# Substitutions in a minibinder against a CarD-like protein

The target was the CarD-like/TRCF RNAP-interacting domain-containing protein from Atopobiaceae.

Target sequence: MYSVGDFVVHPGQGVCQVIDVSHQQSDSYCLVPLSKKHNTQITFPLAQEGRLRSVISQEDARSLIEEYPNVKLTVCEQKNASLEESYYKQAIREGSCEDVLRIAKTFRSRISQARSQNKRPSIYHQRIFKLASSRCLFELAAALQVSPDEIKDEFASKYGISLGIT

Starting minibinder sequence: MEVRRLGRDRFEVELPRSNGETLRVKIEFNESGEYVVRYPDGSIVELFDLEPPDETVTVSIEDYEVKTRLERISEDEYETEVSVRRVN

This is the structural model for those sequences.
Amino acid sequence: MYSVGDFVVHPGQGVCQVIDVSHQQSDSYCLVPLSKKHNTQITFPLAQEGRLRSVISQEDARSLIEEYPNVKLTVCEQKNASLEESYYKQAIREGSCEDVLRIAKTFRSRISQARSQNKRPSIYHQRIFKLASSRCLFELAAALQVSPDEIKDEFASKYGISLGIT
Amino acid sequence: MEVRRLGRDRFEVELPRSNGETLRVKIEFNESGEYVVRYPDGSIVELFDLEPPDETVTVSIEDYEVKTRLERISEDEYETEVSVRRVN
Repeated sequence: MYSVGDFVVHPGQGVCQVIDVSHQQSDSYCLVPLSKKHNTQITFPLAQEGRLRSVISQEDARSLIEEYPNVKLTVCEQKNASLEESYYKQAIREGSCEDVLRIAKTFRSRISQARSQNKRPSIYHQRIFKLASSRCLFELAAALQVSPDEIKDEFASKYGISLGIT
Repeated sequence: MEVRRLGRDRFEVELPRSNGETLRVKIEFNESGEYVVRYPDGSIVELFDLEPPDETVTVSIEDYEVKTRLERISEDEYETEVSVRRVN
């Protein structure tokens, strides 16, 4: 059971903060996604809290950032781009912070490779990279209690990587 | 303020502003086949990750709240409920 102030990961909405726990009409959490421009609230049933997970721990977040160069790329054997995109969207939905960062690293690599060959990167690759990198950016920021910009700056300074940018 | 149902799965919510302009929020399938709430600035919230009927997404825009709830009717079928209210 989560408390007010906790950071959780909603499978579809990404990193949220619990701002209220209501027992009035129905037992529900009020969640606020951290990445949305507009003030967005999700009324989420307590009975379904198993669909939520806690954000990565502070220790594990720090370790993951330091181990980023050793993060292995993912492989997907789907037959076409549409099936592959669906696969990665689901993997991001269900994945740990490490899983999502691995997806972000993989798709950054694909985008960089296309650009190095003077090709336009796939729109699908850019969508997956943006989704995955934004998700792990906000999760790492929440876990370390810093702004997303601080995480973005750390990856840029340490590894030359622009998370959340295609 | 008005919720218009334009099809089985398409809605448009009109939100009058004090300056006489109208903001429009859409509930629709996008080009990628995702069912979304689309804000006037083009940003989106995907609705298929909601757990119908018990999840509700509420968006606050100026003095309005737009609520979207998905109710699963069968394994592959859902129904969308859209409402709006002024909060001030």

All structures and effects on binding described here were computed, and none was measured.

## Trial 1: E46K

Replacing Glu46, on the binder's fifth strand, with lysine had a strongly negative predicted effect relative to the starting design, which served as the baseline. The glutamate had only grazed target Gln13, yet the lysine variant could not be placed on the target with confidence. So faint a contact did not explain the result. One possibility is that the reversed charge was repelled by the nearby target residues Lys36 and Lys89. Glu46 was retained.

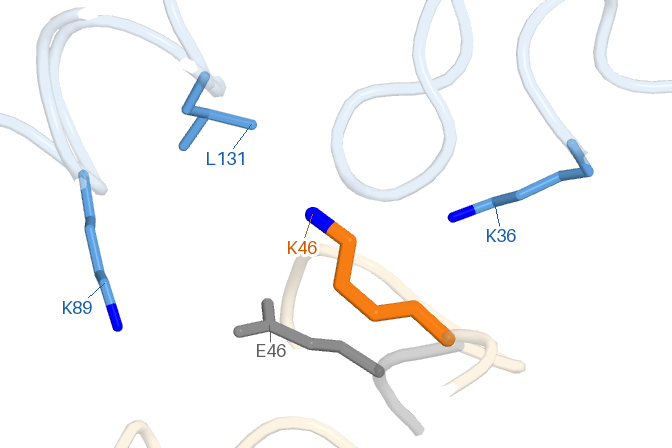
E46K laid onto the baseline pose, with the old side chain in gray, the new one in orange and target Lys36, Lys89 and Leu131 in blue. Each close-up shows one of several predicted models, with close polar atoms joined by dashes; some don't hold up in repeat predictions, and the text doesn't count them.

## Trial 2: I61G

Ile61, on the binder's sixth strand, became glycine, and the predicted effect was strongly negative. The isoleucine had made no consistent contact with the target, but without it no reliable complex emerged. The cause may have lain within the binder: β-branched residues such as isoleucine favor strands, whereas glycine loosens the backbone and offers no side chain for packing. The substitution was discarded.

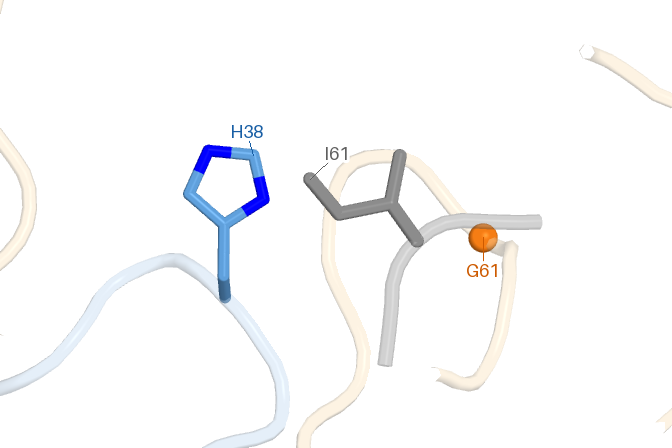
I61G laid onto the baseline pose, with target His38.

## Trial 3: E55N

The predicted effect of changing the binder's loop residue Glu55 to asparagine was strongly negative. The glutamate had engaged the target through a hydrogen bond to His10, packing against Phe44 and a salt bridge with Arg51. The variant had no well-defined position on the target. Asparagine is shorter and uncharged, so it cannot form the salt bridge and may have fallen short of the other partners. The baseline stood.

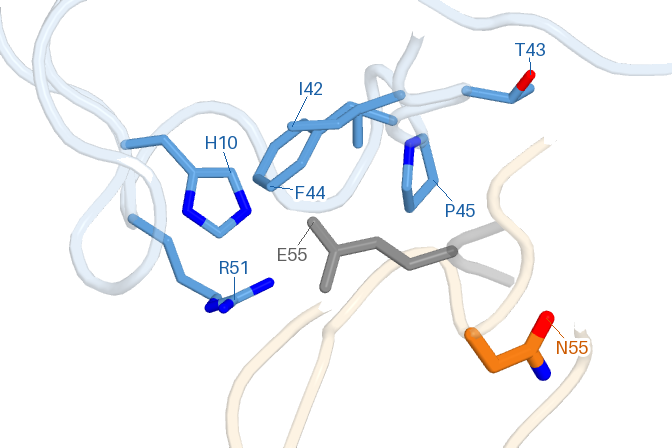
E55N laid onto the baseline pose, among target residues including His10, Phe44 and Arg51.

## Trial 4: E46H/E55Q

Histidine at binder position 46, together with glutamine at position 55, gave a strongly negative predicted effect. The modelled complex was too uncertain to show what replaced the light touch of Glu46 on target Gln13, or the contacts of Glu55 with target His10, Phe44 and Arg51. Glutamine keeps the length of glutamate without its charge, so loss of the salt bridge was a plausible contributor. Because both acids were removed at once, their effects could not be separated. Neither substitution was kept.

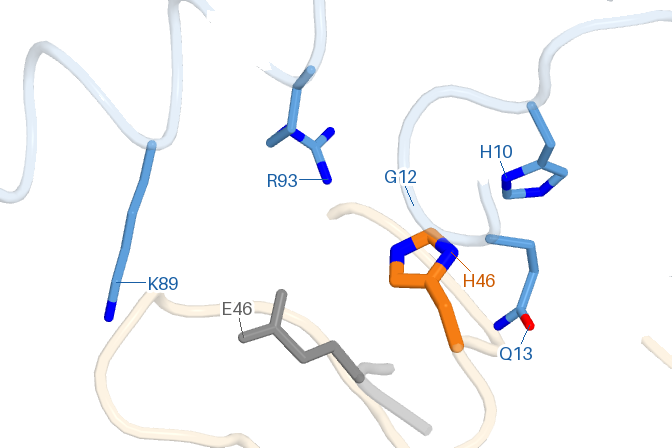
E46H, with target His10, Gly12, Gln13, Lys89 and Arg93.

## Trial 5: E55D

Shortening binder Glu55 to aspartate had a strongly negative predicted effect. In place of the arrangement with target His10, Phe44 and Arg51, there was no dependable pose. Aspartate preserves the negative charge but has one methylene group fewer, which suggests that the carboxylate had to reach a particular spot and that charge alone was insufficient. Glutamate stayed.

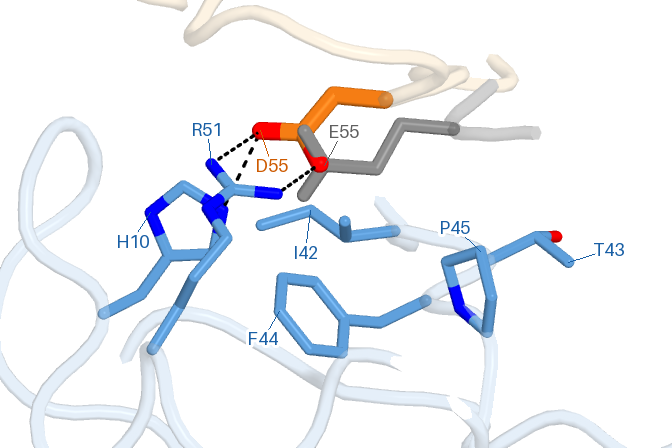
E55D, shown with target residues including His10, Phe44 and Arg51.

## Trial 6: T56I

When Thr56 on the binder's sixth strand became isoleucine, the predicted effect was positive. Both residues formed the same main-chain hydrogen bond with the backbone of target Thr43, so the contacts did not account for the gain. Isoleucine keeps the β-branching of threonine while adding nonpolar surface, and it may have better supported this strand where it paired with the target's. The T56I variant became the baseline.

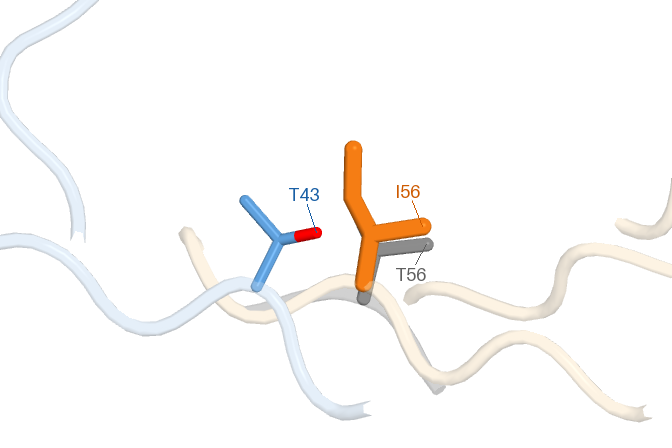
T56I beside target Thr43.

## Trial 7: D54N/E55Y

The adjacent binder loop residues Asp54 and Glu55 became asparagine and tyrosine, with a negative predicted effect. Asp54 had rested against target Pro45, and Glu55 had engaged target His10, Phe44 and Arg51. Neither replacement held a lasting contact.

The binder also shifted, bringing Glu46 into a backbone hydrogen bond with target Lys36, and Leu47 against target Gln13 and Lys36. These additions apparently did not make up for the losses. A bulky, neutral tyrosine was probably a poor substitute for the glutamate, although D54N may also have contributed. The pair was dropped.

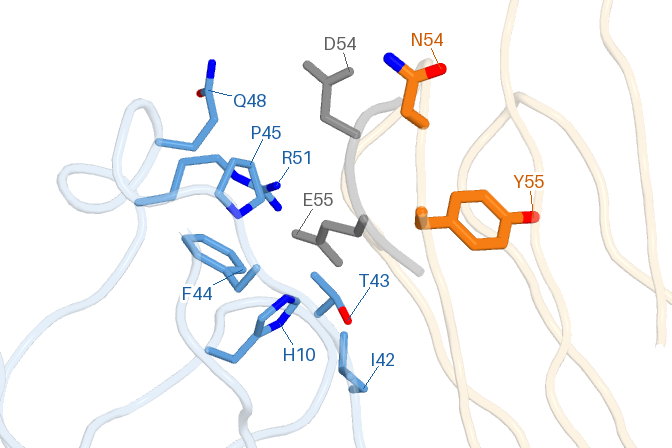
D54N/E55Y, with target residues including His10, Phe44, Pro45 and Arg51.

## Trial 8: L47E

A positive predicted effect followed the replacement of Leu47, on the binder's fifth strand, with glutamate. Leucine had only brushed target Gln13 and Lys36. Glu47 made a backbone hydrogen bond to Lys36, and elsewhere binder Ile56 now packed against target Thr43. A polar side chain may have suited this lightly engaged position better than a hydrophobic one, letting the strand settle against the target loop. No salt bridge with the lysine appeared. L47E joined T56I in the baseline.

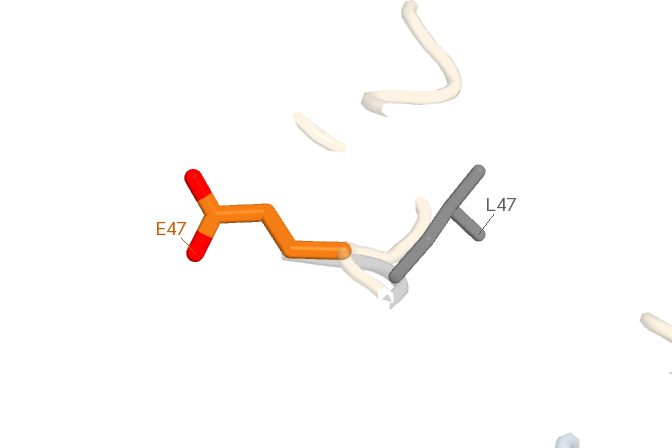
L47E, with no target residue near enough to be drawn.

## Trial 9: E47Q

Exchanging the binder's new Glu47 for glutamine was essentially neutral in its predicted effect. The backbone hydrogen bond to target Lys36 persisted, and binder Ser60 gained packing against target Asn39. Since the amide served about as well as the acid, the advantage over leucine probably owed more to polarity than to negative charge. The baseline kept Glu47.

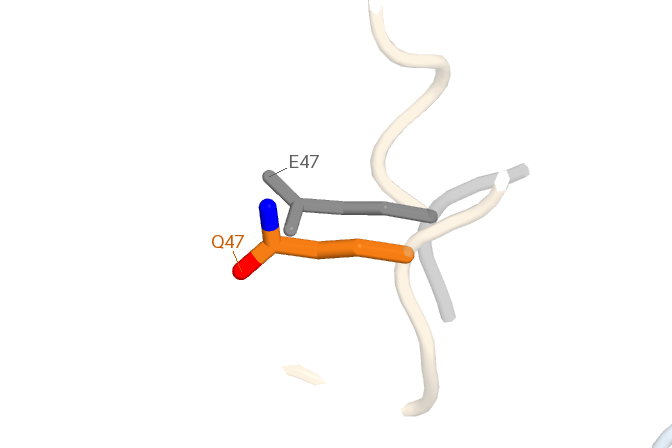
E47Q, with no target residue close enough to appear.

## Trial 10: D49P/S60P

Prolines replaced the binder's Asp49, in a loop, and Ser60, on the sixth strand, and the predicted effect was positive. Pro49 preserved the aspartate's backbone hydrogen bond to target Gln13 and added packing against Gly12 and Gln13. Pro60 lay against target Asn39 but gave up the main-chain hydrogen bond that serine had made with it. Binder Ile44 also lost a backbone hydrogen bond to target Lys37.

Proline lacks an amide hydrogen to donate, but its ring restricts the backbone and provides a compact packing surface. Those benefits may have outweighed the lost bonds, though neither proline was tested alone. Both were carried forward.

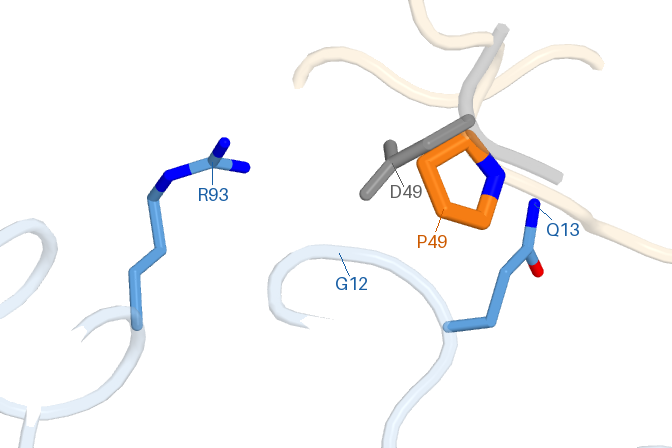
D49P, with target Gly12, Gln13 and Arg93.

## Trial 11: E46H

Histidine at binder position 46, this time as a single substitution, had a strongly negative predicted effect. In this baseline Glu46 packed against target Lys36 and Thr40 and formed a hydrogen bond to Thr40. His46 instead leaned on target His38, and binder Pro49 lost its packing against target Gln13. The largely neutral ring apparently could not replace a flexible acid beside a lysine and a hydrogen-bond partner, a reading that also fitted E46K. The substitution was rejected.

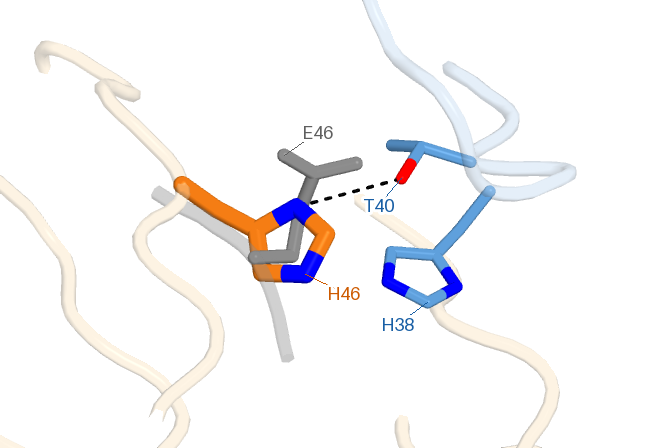
E46H, with the baseline binder laid onto the variant's pose beside target His38 and Thr40.

## Trial 12: V45I

For isoleucine in place of Val45, on the binder's fifth strand, the predicted effect was about neutral. Valine had formed a backbone hydrogen bond to target His38, whereas isoleucine made no persistent contact. The contacts did not explain why that loss was tolerated. Both residues are hydrophobic and β-branched, so they may have supported the strand similarly. Val45 remained.

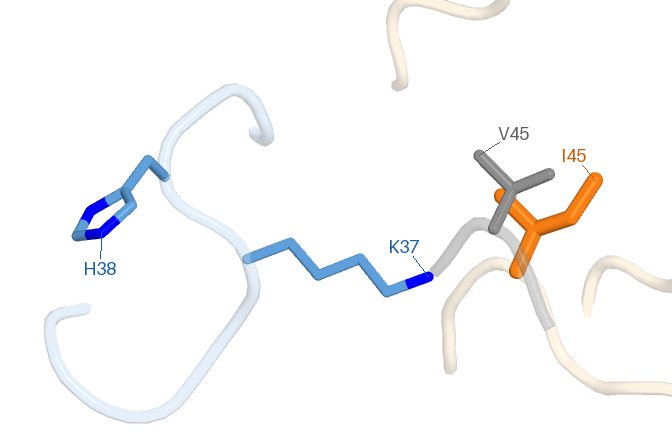
V45I near target Lys37 and His38.

## Trial 13: F48E/P49N

Changing Phe48 on the binder's fifth strand to glutamate, and the neighboring Pro49 to asparagine, produced a strongly negative predicted effect. Phe48 had scarcely met target Gln13 and Lys36, while Glu48 packed against Gln13 and hydrogen-bonded to it. Asn49 kept the contact with target Gly12 and the backbone bond to Gln13, but no longer packed against Gln13.

Elsewhere, binder Glu34 gained a salt bridge with target Lys89, and binder Glu51 and Glu55 gained packing against target Pro11 and Ile42, respectively. However, Glu55 lost its salt bridge with target Arg51, and binder Glu46 stopped packing against target Lys36. Disturbing these two sensitive glutamates may have cost more than the new contacts returned, although neither substitution could be singled out. The baseline was unchanged.

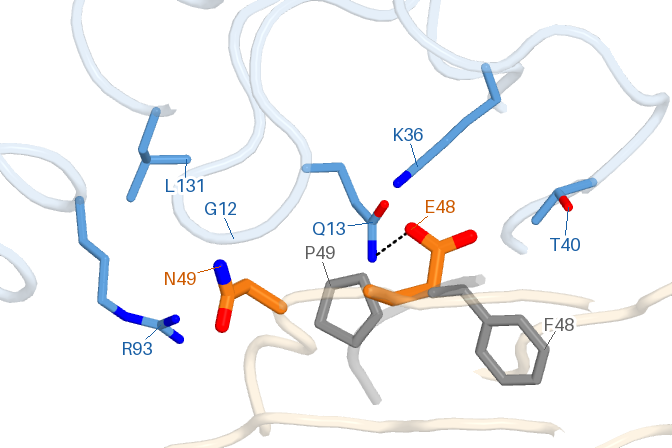
F48E/P49N, with target residues including Gly12, Gln13 and Lys36.

## Trial 14: F29K

The predicted effect was positive when Phe29, on the binder's third strand, became lysine. Neither residue was in steady contact with the target. At the interface, binder Asp54 gained packing against target Pro45, while binder Glu51 lost packing against target His10. This exchange offered no clear explanation, and the lysine may have acted indirectly through the binder's own structure. F29K entered the baseline.

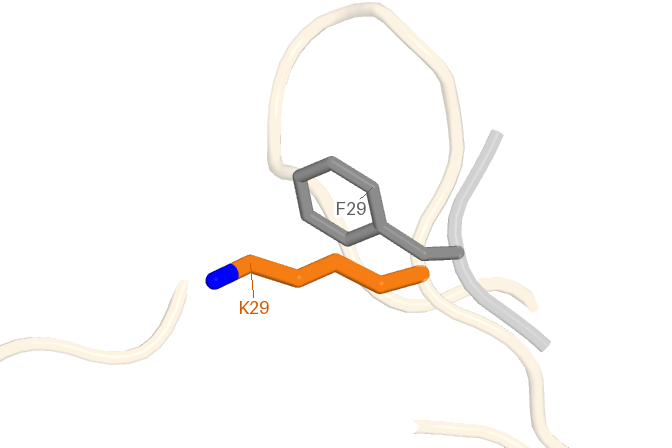
F29K, with no target residue within drawing distance.

## Trial 15: E47L

Returning binder Glu47 to leucine had a strongly negative predicted effect. The backbone hydrogen bond to target Lys36 gave way to a glancing contact. Binder Glu46, Asp54 and Ile56 also lost their packing against target Lys36, Pro45 and Thr43, respectively. New packing of binder Glu51 against target His10, and of binder Glu55 against target Ile42, apparently did not compensate. The reversal agreed with the earlier trials at this position, suggesting that a polar residue helped seat the binder across the site. Glu47 was kept.

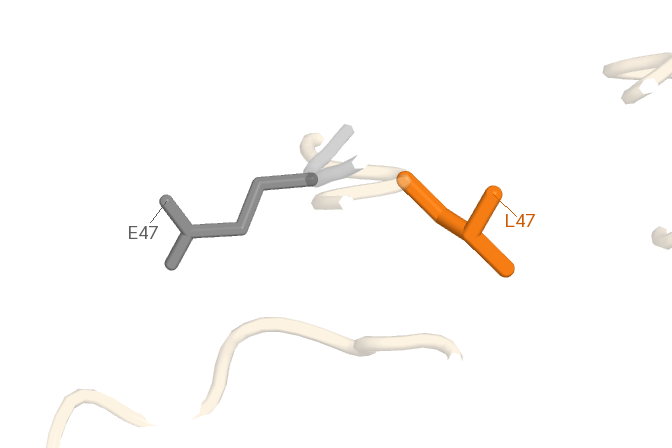
E47L, with no target residue near enough to be shown.

## What this target wants from a binder

The best design overall was the variant from trial 14, which carried F29K/L47E/D49P/T56I/S60P. Relative to the starting design, the combined predicted effect was strongly positive, and the interface was modelled with confidence.

Final sequence: MEVRRLGRDRFEVELPRSNGETLRVKIEKNESGEYVVRYPDGSIVEEFPLEPPDEIVTVPIEDYEVKTRLERISEDEYETEVSVRRVN

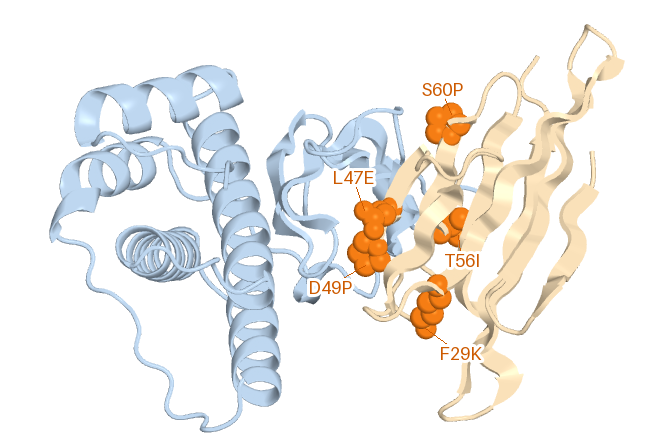
The whole final complex, with the target in pale blue, the binder in pale orange and the side chains that differ from the start as orange spheres.

The predictions favored a binder that met the target through the backbones of two strands. On the sixth strand, Ile56 and Thr58 paired with target Thr43 and Gln41, while Val57 packed against target Ile42. On the fifth, Val45 and Glu47 made backbone hydrogen bonds to target His38 and Lys36. Isoleucine was preferred to threonine at binder position 56, either glutamate or glutamine suited position 47, and either valine or isoleucine suited position 45.

Among the binder's side chains, the predictions most consistently favored two glutamates. Glu55 appeared to need both its length and its charge to engage target His10, Phe44 and Arg51, and Glu46 fitted against target Lys36 and Thr40. Binder Glu51 added salt bridges with target Arg51 and Arg93, although it was never varied. Prolines at binder positions 49 and 60 were favored as a pair, and lysine was preferred to phenylalanine at position 29, outside the interface.

The predictions argued against replacing binder Glu55, even with aspartate, and against lysine or histidine at position 46, leucine at 47, glycine at 61 and the F48E/P49N pair. They favored keeping Glu46 and Glu55 engaged over gaining new contacts elsewhere at their expense.